# Shaping a minibinder against the sarcosine oxidase gamma subunit

The target was the gamma subunit of sarcosine oxidase from Rhodobacterales, or possibly one domain of it. The binding site lay across several beta strands and their neighbouring loops, a surface mixing aromatic, polar and small side chains.

Target sequence: MADTTPPKLTPAKLSAAKLTARTPFAGLLPISEGATTLSEVTHDAITWISPAKGKMATVSKALAKQTGASFPDPGRIEGAAVWSGPGQALLLGPTFKPIKGAAASDQSSAWACCALNGPDARAVLARLVPIDLRPESFAEGHVARTLLGHMNCVLLHRSADRYEIMVFRSMATTAAHEIAEAMALVAARSRHL

The binder was a helical miniprotein of 63 residues.

Starting sequence: DDAFIEYLYFLLNMWMMTGDDEVREQLFEAFEEYEKYGGSLEDHPELKAAWDQMKAEAELAAQ

The predicted pose of the binder on its target:
């Protein structure tokens, strides 16, 4: 009657299946509590980029030609290019073509990325990160390298109610649990007021 | 070796928390020894990414 035989894996399909290993937050996200949602963010590639001493201007021009965004100033996001430390940026999404005068490495497998959305997102983050999150101090288009609890993280302010958080891949479970706990506490406080 | 891997993570986390150049140098040397030992970072993507970054910086600085 109907053919229900599953398709046989070919060498190309086996290679693709190997490359589609579970995402860092698989089985953990999304989570919603009260007025916030925590969801996974997937980037096709993540490339670390660092211009050599004296090469910043040249590298920034080449990056802008390649991606449409110049190398970010400290604490800033420039399109897909996100400042990640002194003289360093992460390129989130685009495939990177080598630029003379810049060191680069593929960090696609090193990061777990998620987004916290909702009107209470700042209140949730205030329980977890040690930086001033007020809009005049941490505006849209800003990024910080900071701690999420005890975990090193990269925190992006994407829009009014959207923050993105990057931690080491091995910390994904811990990060999901700590953020979810903070989300629940913020939701519970609102109910008791 | 699991013990060596734990040592690499310890140094990486210390370097990221402190920014200490001596810790950075210890981490670089530990990675070199692990590689000399024939160790694999395939199952440790954040260690592999850190080592690739450190090597890329060193290669560029040597130009």
């Amino acid at each position: 009657m109907a053919d229900t035989t599953p398709p046989k894996l070919t060498p190309a399909k086996l290679s693709a299946a190997k490359l589609t290993a579970r995402t860092p937050f698989a089985g953990l996200l999304p989570i919603s509590e009260g007025a916030t949602t925590l969801s996974e963010v997937t980037h096709d590639a993540i490339t670390w980029i660092s211009p050599a001493k004296g090469k910043m201007a040249t590298v920034s021009k080449a990056l802008a030609k390649q991606t449409g965004a110049s190398f970010p100033d400290p604490g800033r996001i420039e399109g897909a290019a996100v400042w990640s430390g002194p003289g360093q940026a992460l390129l989130l999404g685009p495939t990177f073509k080598p630029i003379k005068g810049a060191a680069a490495s593929d960090q696609s497998s090193a990061w777990a990325c998620c987004a916290l959305n909702g009107p209470d997102a700042r209140a949730v983050l205030a329980r977890l990160v040690p930086i001033d999150l007020r809009p005049e101090s941490f505006a849209e288009g800003h990024v910080a390298r900071t701690l999420l609890g005890h975990m090193n993280c990269v925190l992006l302010h994407r829009s009014a109610d959207r923050y993105e958080i990057m931690v080491f891949r091995s910390m994904a479970t811990t990060a999901a649990h700590e953020i979810a706990e903070a989300m629940a506490l913020v939701a519970a406080r609102s109910r008791h007021l | 070796d699991d013990a060596f891997i734990e040592y690499l993570y310890f140094l990486l986390n210390m370097w990221m928390m402190t920014g200490d150049d001596e810790v950075r140098e210890q981490l670089f040397e530990a990675f070199e020894e692990y590689e000399k030992y024939g160790g694999s970072l395939e199952d440790h993507p954040e260690l592999k990414a850190a080592w690739d970054q450190m090597k890329a910086e060193a290669e560029l600085a040597a130009q």

At the start, binder helix 1 rested L12 and M16 against the target's F168. Binder helix 3 ran from P45 and E46, near that same ring, through A49, beside target Q107, to Q53 and E57, both against target W48. Farther along, binder L60 met a patch of small target residues.

All structures and binding changes described here were computed from predicted interfaces, not measured. Each mutant was compared with the parent sequence, meaning the best design up to that point, and every mutation was in the binder.

## The helix 3 face

The first mutant combined P45->K with A56->V. P45 had rested against target S109, while A56 had only grazed target A103 and A104. Computed binding went down sharply. The binder could not be placed with confidence, so its new contacts were unknown. Proline may have helped set the start of the helix, or branched valine may have crowded the target strand.

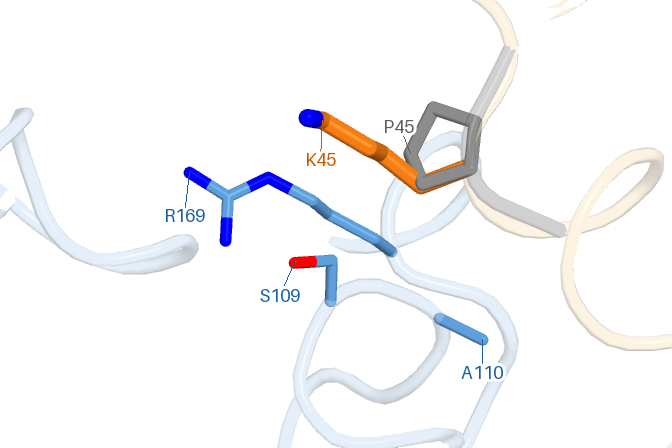
P45->K, laid onto the parent's pose near target S109, A110 and R169, with the old side chain gray, the new one orange and target residues blue. In every panel, a dashed line is a polar contact in that particular model; some don't hold up in repeat predictions, and the text doesn't count them.

Next, D52->S was paired with L60->A. D52 had brushed target S105, whereas L60 had nestled against target A52, G101, A102 and A103. The pair was predicted to diminish binding, and no reliable binding arrangement emerged. Alanine and glycine leave room for a larger nonpolar partner, so shortening the leucine plausibly left this patch uncovered, though the serine could also have contributed.

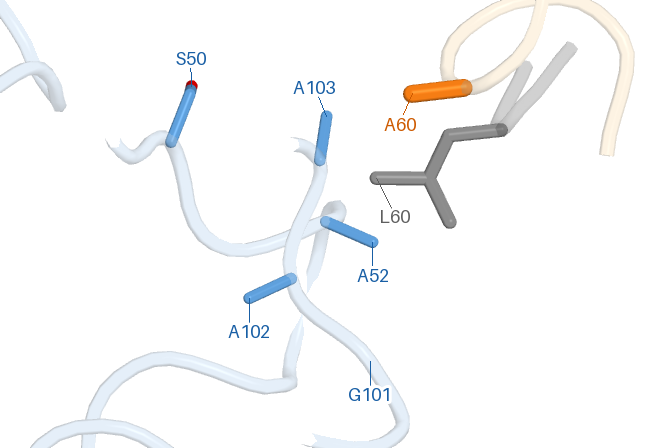
L60->A beside target S50, A52, G101, A102 and A103.

D52->F and E57->G replaced the aspartate that skimmed target S105 and the glutamate that lay against target W48. Computed binding went down a long way, leaving the docking uncertain. Glycine has no side chain to cover a tryptophan and tends to loosen helices. That offered one explanation, and the added bulk at position 52 offered another.

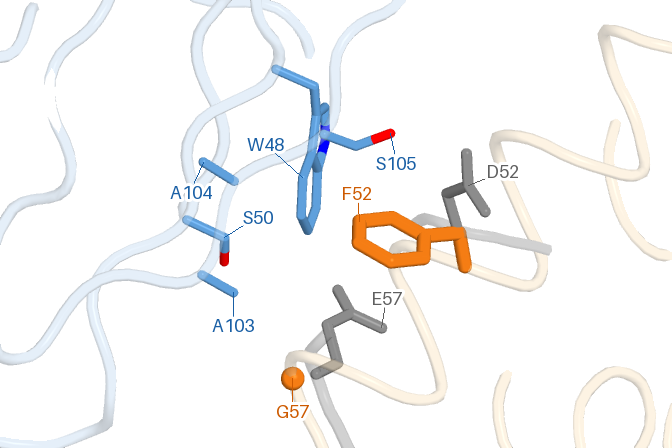
E57->G and D52->F with target W48, S50, A103, A104 and S105.

E46->F was made alone. The glutamate had leaned on target F168 and formed a hydrogen bond with target S170. This mutation was predicted to diminish binding greatly, and it gave no dependable structure for the complex. Although a ring beside F168 might look attractive, phenylalanine's side chain cannot replace that hydrogen bond, which suggested that the polar contact mattered.

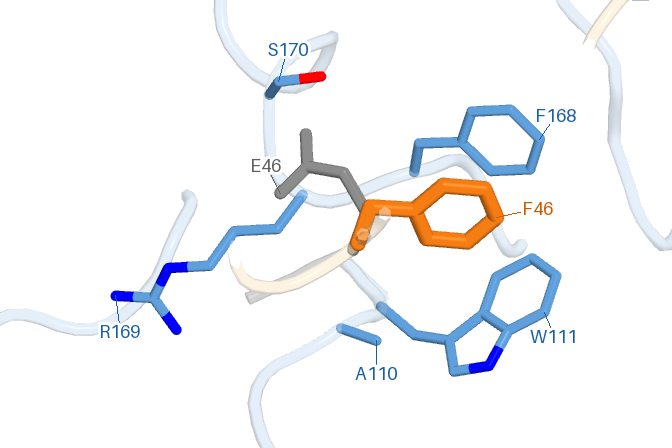
E46->F among target A110, W111, F168, R169 and S170.

Another mutant carried Q53->W and L60->V. Q53 had touched target W48 while hydrogen bonding to target Q88 and Q107, and L60 had covered the alanine and glycine patch. Computed binding went down steeply, with the binder's position unresolved. Tryptophan may have been too large for the glutamine's polar niche, while valine has less reach than leucine and suits a helix less well.

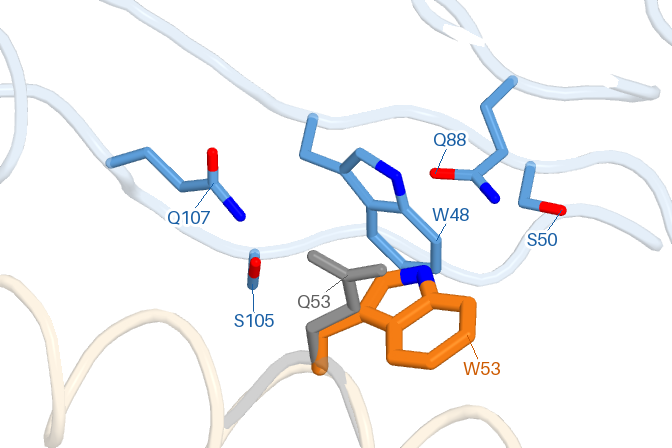
Q53->W, laid onto the parent's pose, with target W48, S50, Q88, S105 and Q107.

E46->H again replaced the glutamate that contacted target F168 and S170. It was predicted to diminish binding severely, and the resulting contacts could not be trusted. Histidine can form hydrogen bonds, so polarity alone seemed insufficient. Glutamate's shape or negative charge probably counted too.

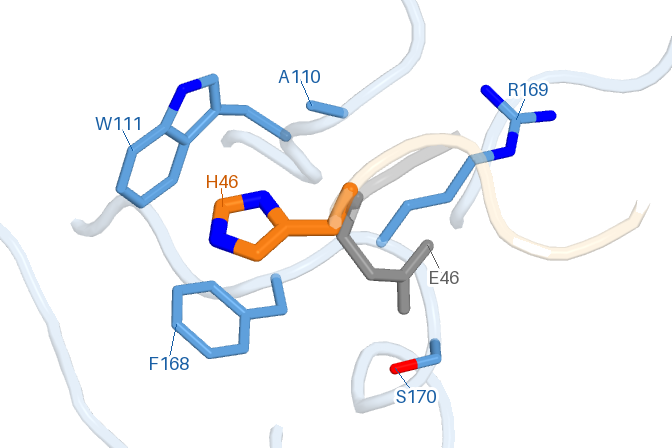
E46->H near target A110, W111, F168, R169 and S170.

## Contacts around target F168 and W48

On helix 1, M16->Q altered a methionine that had lain against target N152 and F168. Computed binding went down markedly, and no well-defined complex was predicted. Glutamine is about as long as methionine but much more polar, so the position appeared to need a hydrophobic side chain.

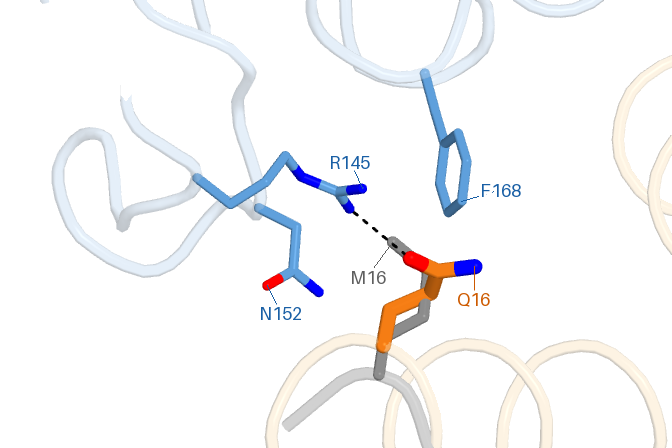
M16->Q beside target R145, N152 and F168.

E57->Y put an aromatic ring where glutamate had met target W48. The change was predicted to diminish binding. With the binder's placement in doubt, contacts could not explain the loss. Perhaps the flexible glutamate fitted along the tryptophan in a way that a rigid ring could not.

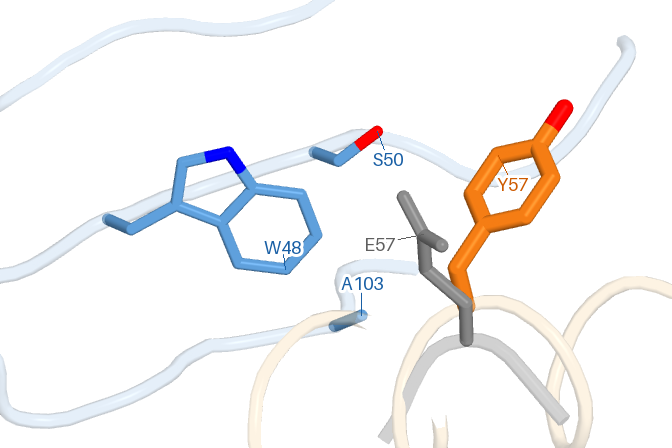
E57->Y with target W48, S50 and A103.

E46->Q and Q53->V changed both the binder's hydrogen-bond partner for target S170 and its partner for target Q88 and Q107. Computed binding went down heavily, again without a credible docking. Glutamine kept roughly the shape of E46 but removed its charge, and valine removed the amide of Q53. Either loss could have been responsible.

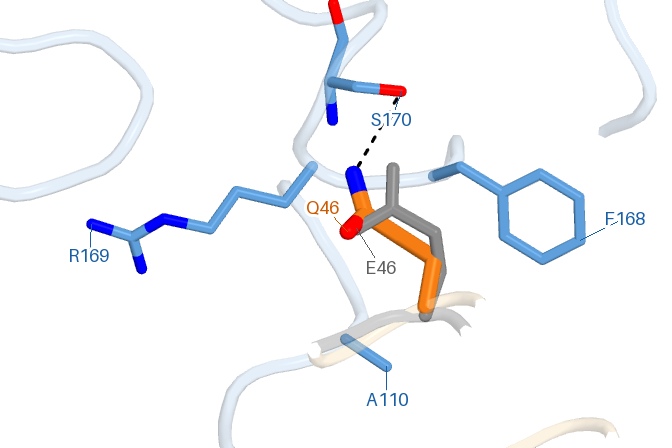
E46->Q near target A110, F168, R169 and S170.

N13->L came with D52->E. Both original residues had made only glancing contact, N13 with target N152 and F168, and D52 with target S105. Together the mutations were predicted to diminish binding substantially. The mutant had no reliable placement, and the faint original contacts did not explain so large an effect.

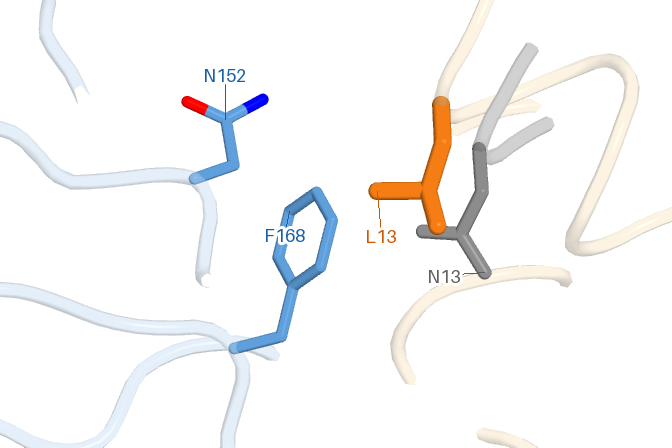
N13->L beside target N152 and F168.

## Helix 1 and the adjoining loop

G19->M, still made on the starting sequence, added a side chain at a loop position that had no lasting contact with the target. Computed binding went up, and this mutant became the parent sequence. M19 lightly touched target Q88 and R145, while binder Q53 lost its hydrogen bond to Q88. The methionine may have extended the interface or changed how the loop sat, although such light contact did not clearly account for the gain.

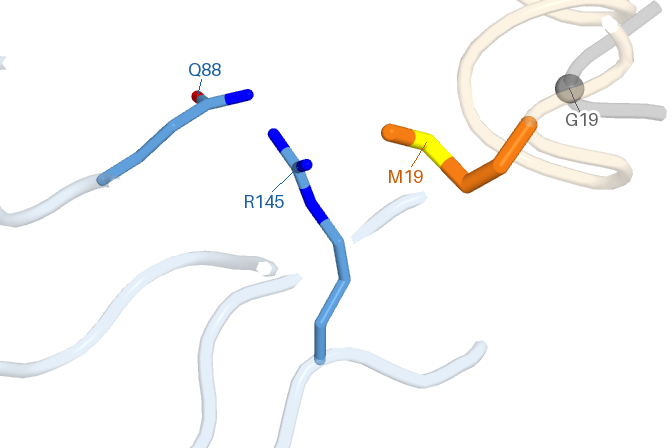
G19->M with target Q88 and R145.

N13->F and M16->F followed. In the new parent sequence, N13 hydrogen bonded to target N152 through both backbone and side chain, and M16 contacted target R145, N152 and F168. The double mutation was predicted to boost binding and was carried forward. F13 lay against target L147 and N152. F16 met target R145, N152 and V154, and its backbone formed a hydrogen bond with R145. Broader nonpolar coverage of these strands probably outweighed the lost asparagine bonds, but neither ring could be credited alone.

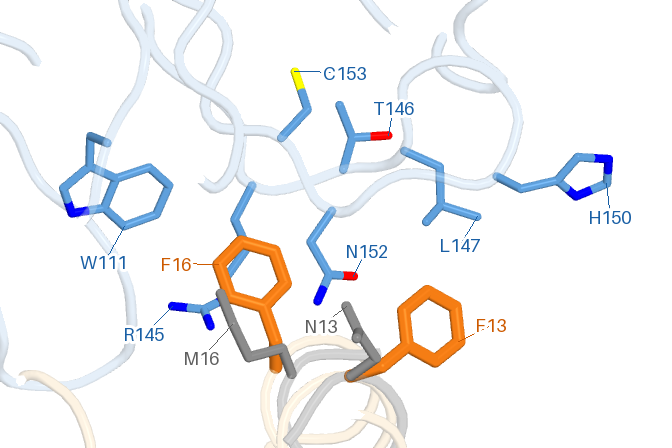
M16->F and N13->F among target W111, R145, T146, L147, H150, N152 and C153.

M14->V and M17->Q replaced two nearby methionines. M14 had made no consistent target contact, and M17 had rested on target L147. Computed binding went up again, so both joined the parent sequence. V14 stayed out of the interface, while Q17 kept the L147 contact and added a hydrogen bond to target N152. The amide may have supplied a polar partner that N152 had lost with binder N13, though an indirect effect of valine remained possible. The same methionine-to-glutamine exchange had fared poorly at position 16, a reminder that adjacent helix residues face different surroundings.

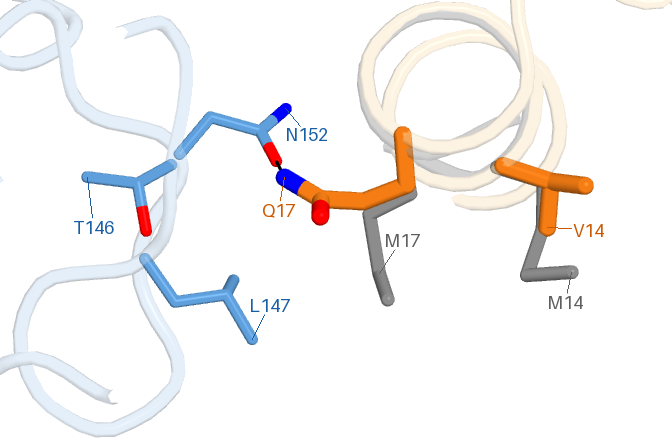
M17->Q and M14->V with target T146, L147 and N152.

## Positions beside and within the interface

H44->F, in the loop before helix 3, was combined with M54->L, within that helix. Neither original residue had held a steady contact with the target. These mutations were predicted to boost binding, and both were kept. The new side chains did not engage the target either, so contacts left the gain unexplained. Better packing within the binder was one possibility.

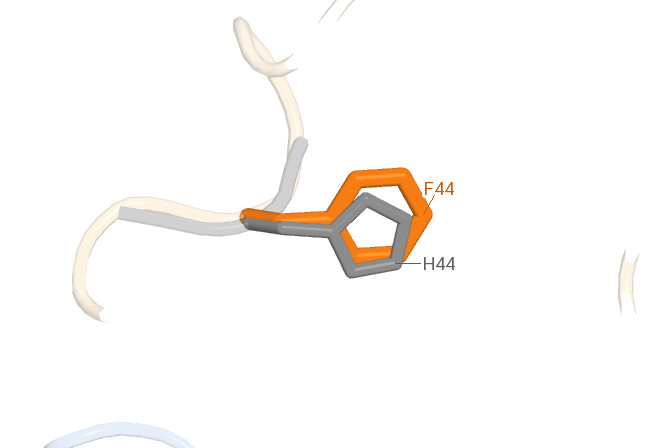
H44->F, with no target residue close enough to be drawn.

F16->M was then paired with L60->A. In the parent sequence, F16 contacted target W111, R145, N152, C153 and V154, and L60 still covered target A52 and G101 through A103. Computed binding went down sharply, and the parent sequence was retained. M16 kept the backbone hydrogen bond to target R145 and touched R145, N152 and F168, but did not reach W111, C153 or V154. A60 merely grazed target A103, and binder Q17 lost a hydrogen bond to the backbone of target T146. Thinner packing on both helices was the likely cause, with each mutation's share unknown.

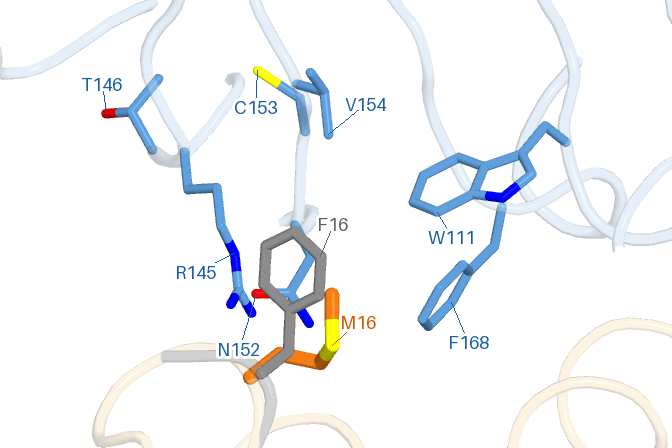
F16->M among target W111, R145, T146, N152, C153, V154 and F168.

E57->P and L60->F changed the glutamate against target W48 and the leucine over the small-residue patch. This combination was predicted to diminish binding greatly and was not kept. P57 lost steady contact with the target, F60 touched target G101, A102 and A103 but no longer A52, and the binder shifted. Proline lacks the backbone hydrogen that a helix needs at this position and may have distorted it, so the result did not establish whether phenylalanine alone would fit.

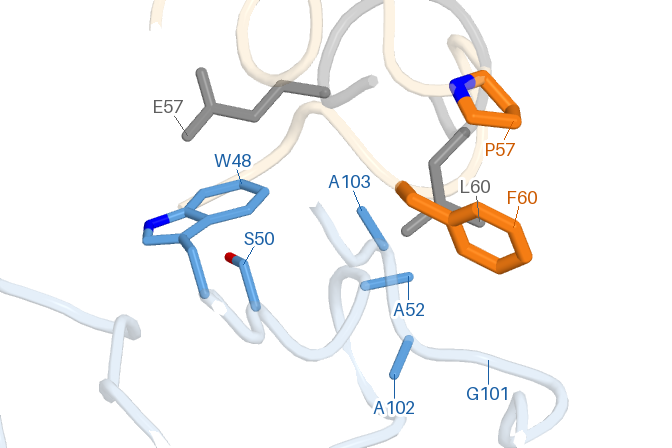
L60->F and E57->P with target W48, S50, A52, G101, A102 and A103.

## The whole interface

The best design carried N13->F, M14->V, M16->F, M17->Q, G19->M, H44->F and M54->L. Relative to the start, its computed binding went up by a large margin, and its interface was predicted with confidence.

Final sequence: DDAFIEYLYFLLFVWFQTMDDEVREQLFEAFEEYEKYGGSLEDFPELKAAWDQLKAEAELAAQ

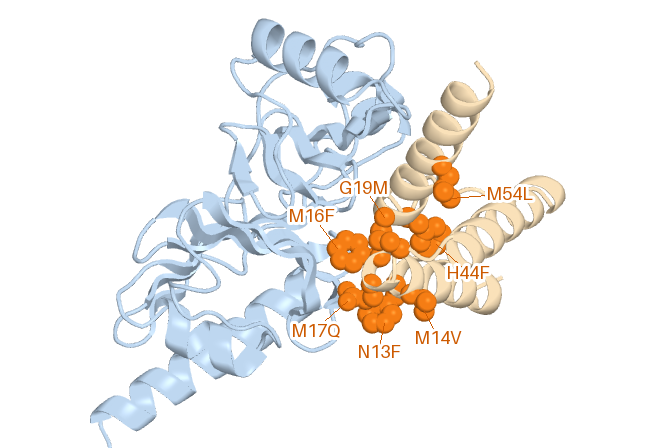
The final complex, with the target pale blue, the binder pale orange and side chains that differ from the start shown as orange spheres.

On binder helix 1, the predictions favored hydrophobic side chains beside a polar partner: L12 against target F168, aromatic F13 and F16 over the target strands bearing R145, L147, N152 and V154, and the amide of Q17 bonding to target T146 and N152. In the adjoining loop they favored methionine at 19, which ended up against target P86. Away from the target, F44 and L54 were favored as a pair.

On binder helix 3, they favored the original contacts: P45 against target S109, an acidic E46 bonding to target S170, a small A49 and the amide of Q53 at target Q107, Q53 and E57 along target W48, and L60 over the alanine and glycine patch. They argued against rings at 46, tyrosine at 57 and glutamine at 16. Less directly, since the evidence came from paired mutations, they also argued against replacing P45 or Q53, shortening L60, or putting glycine or proline at 57.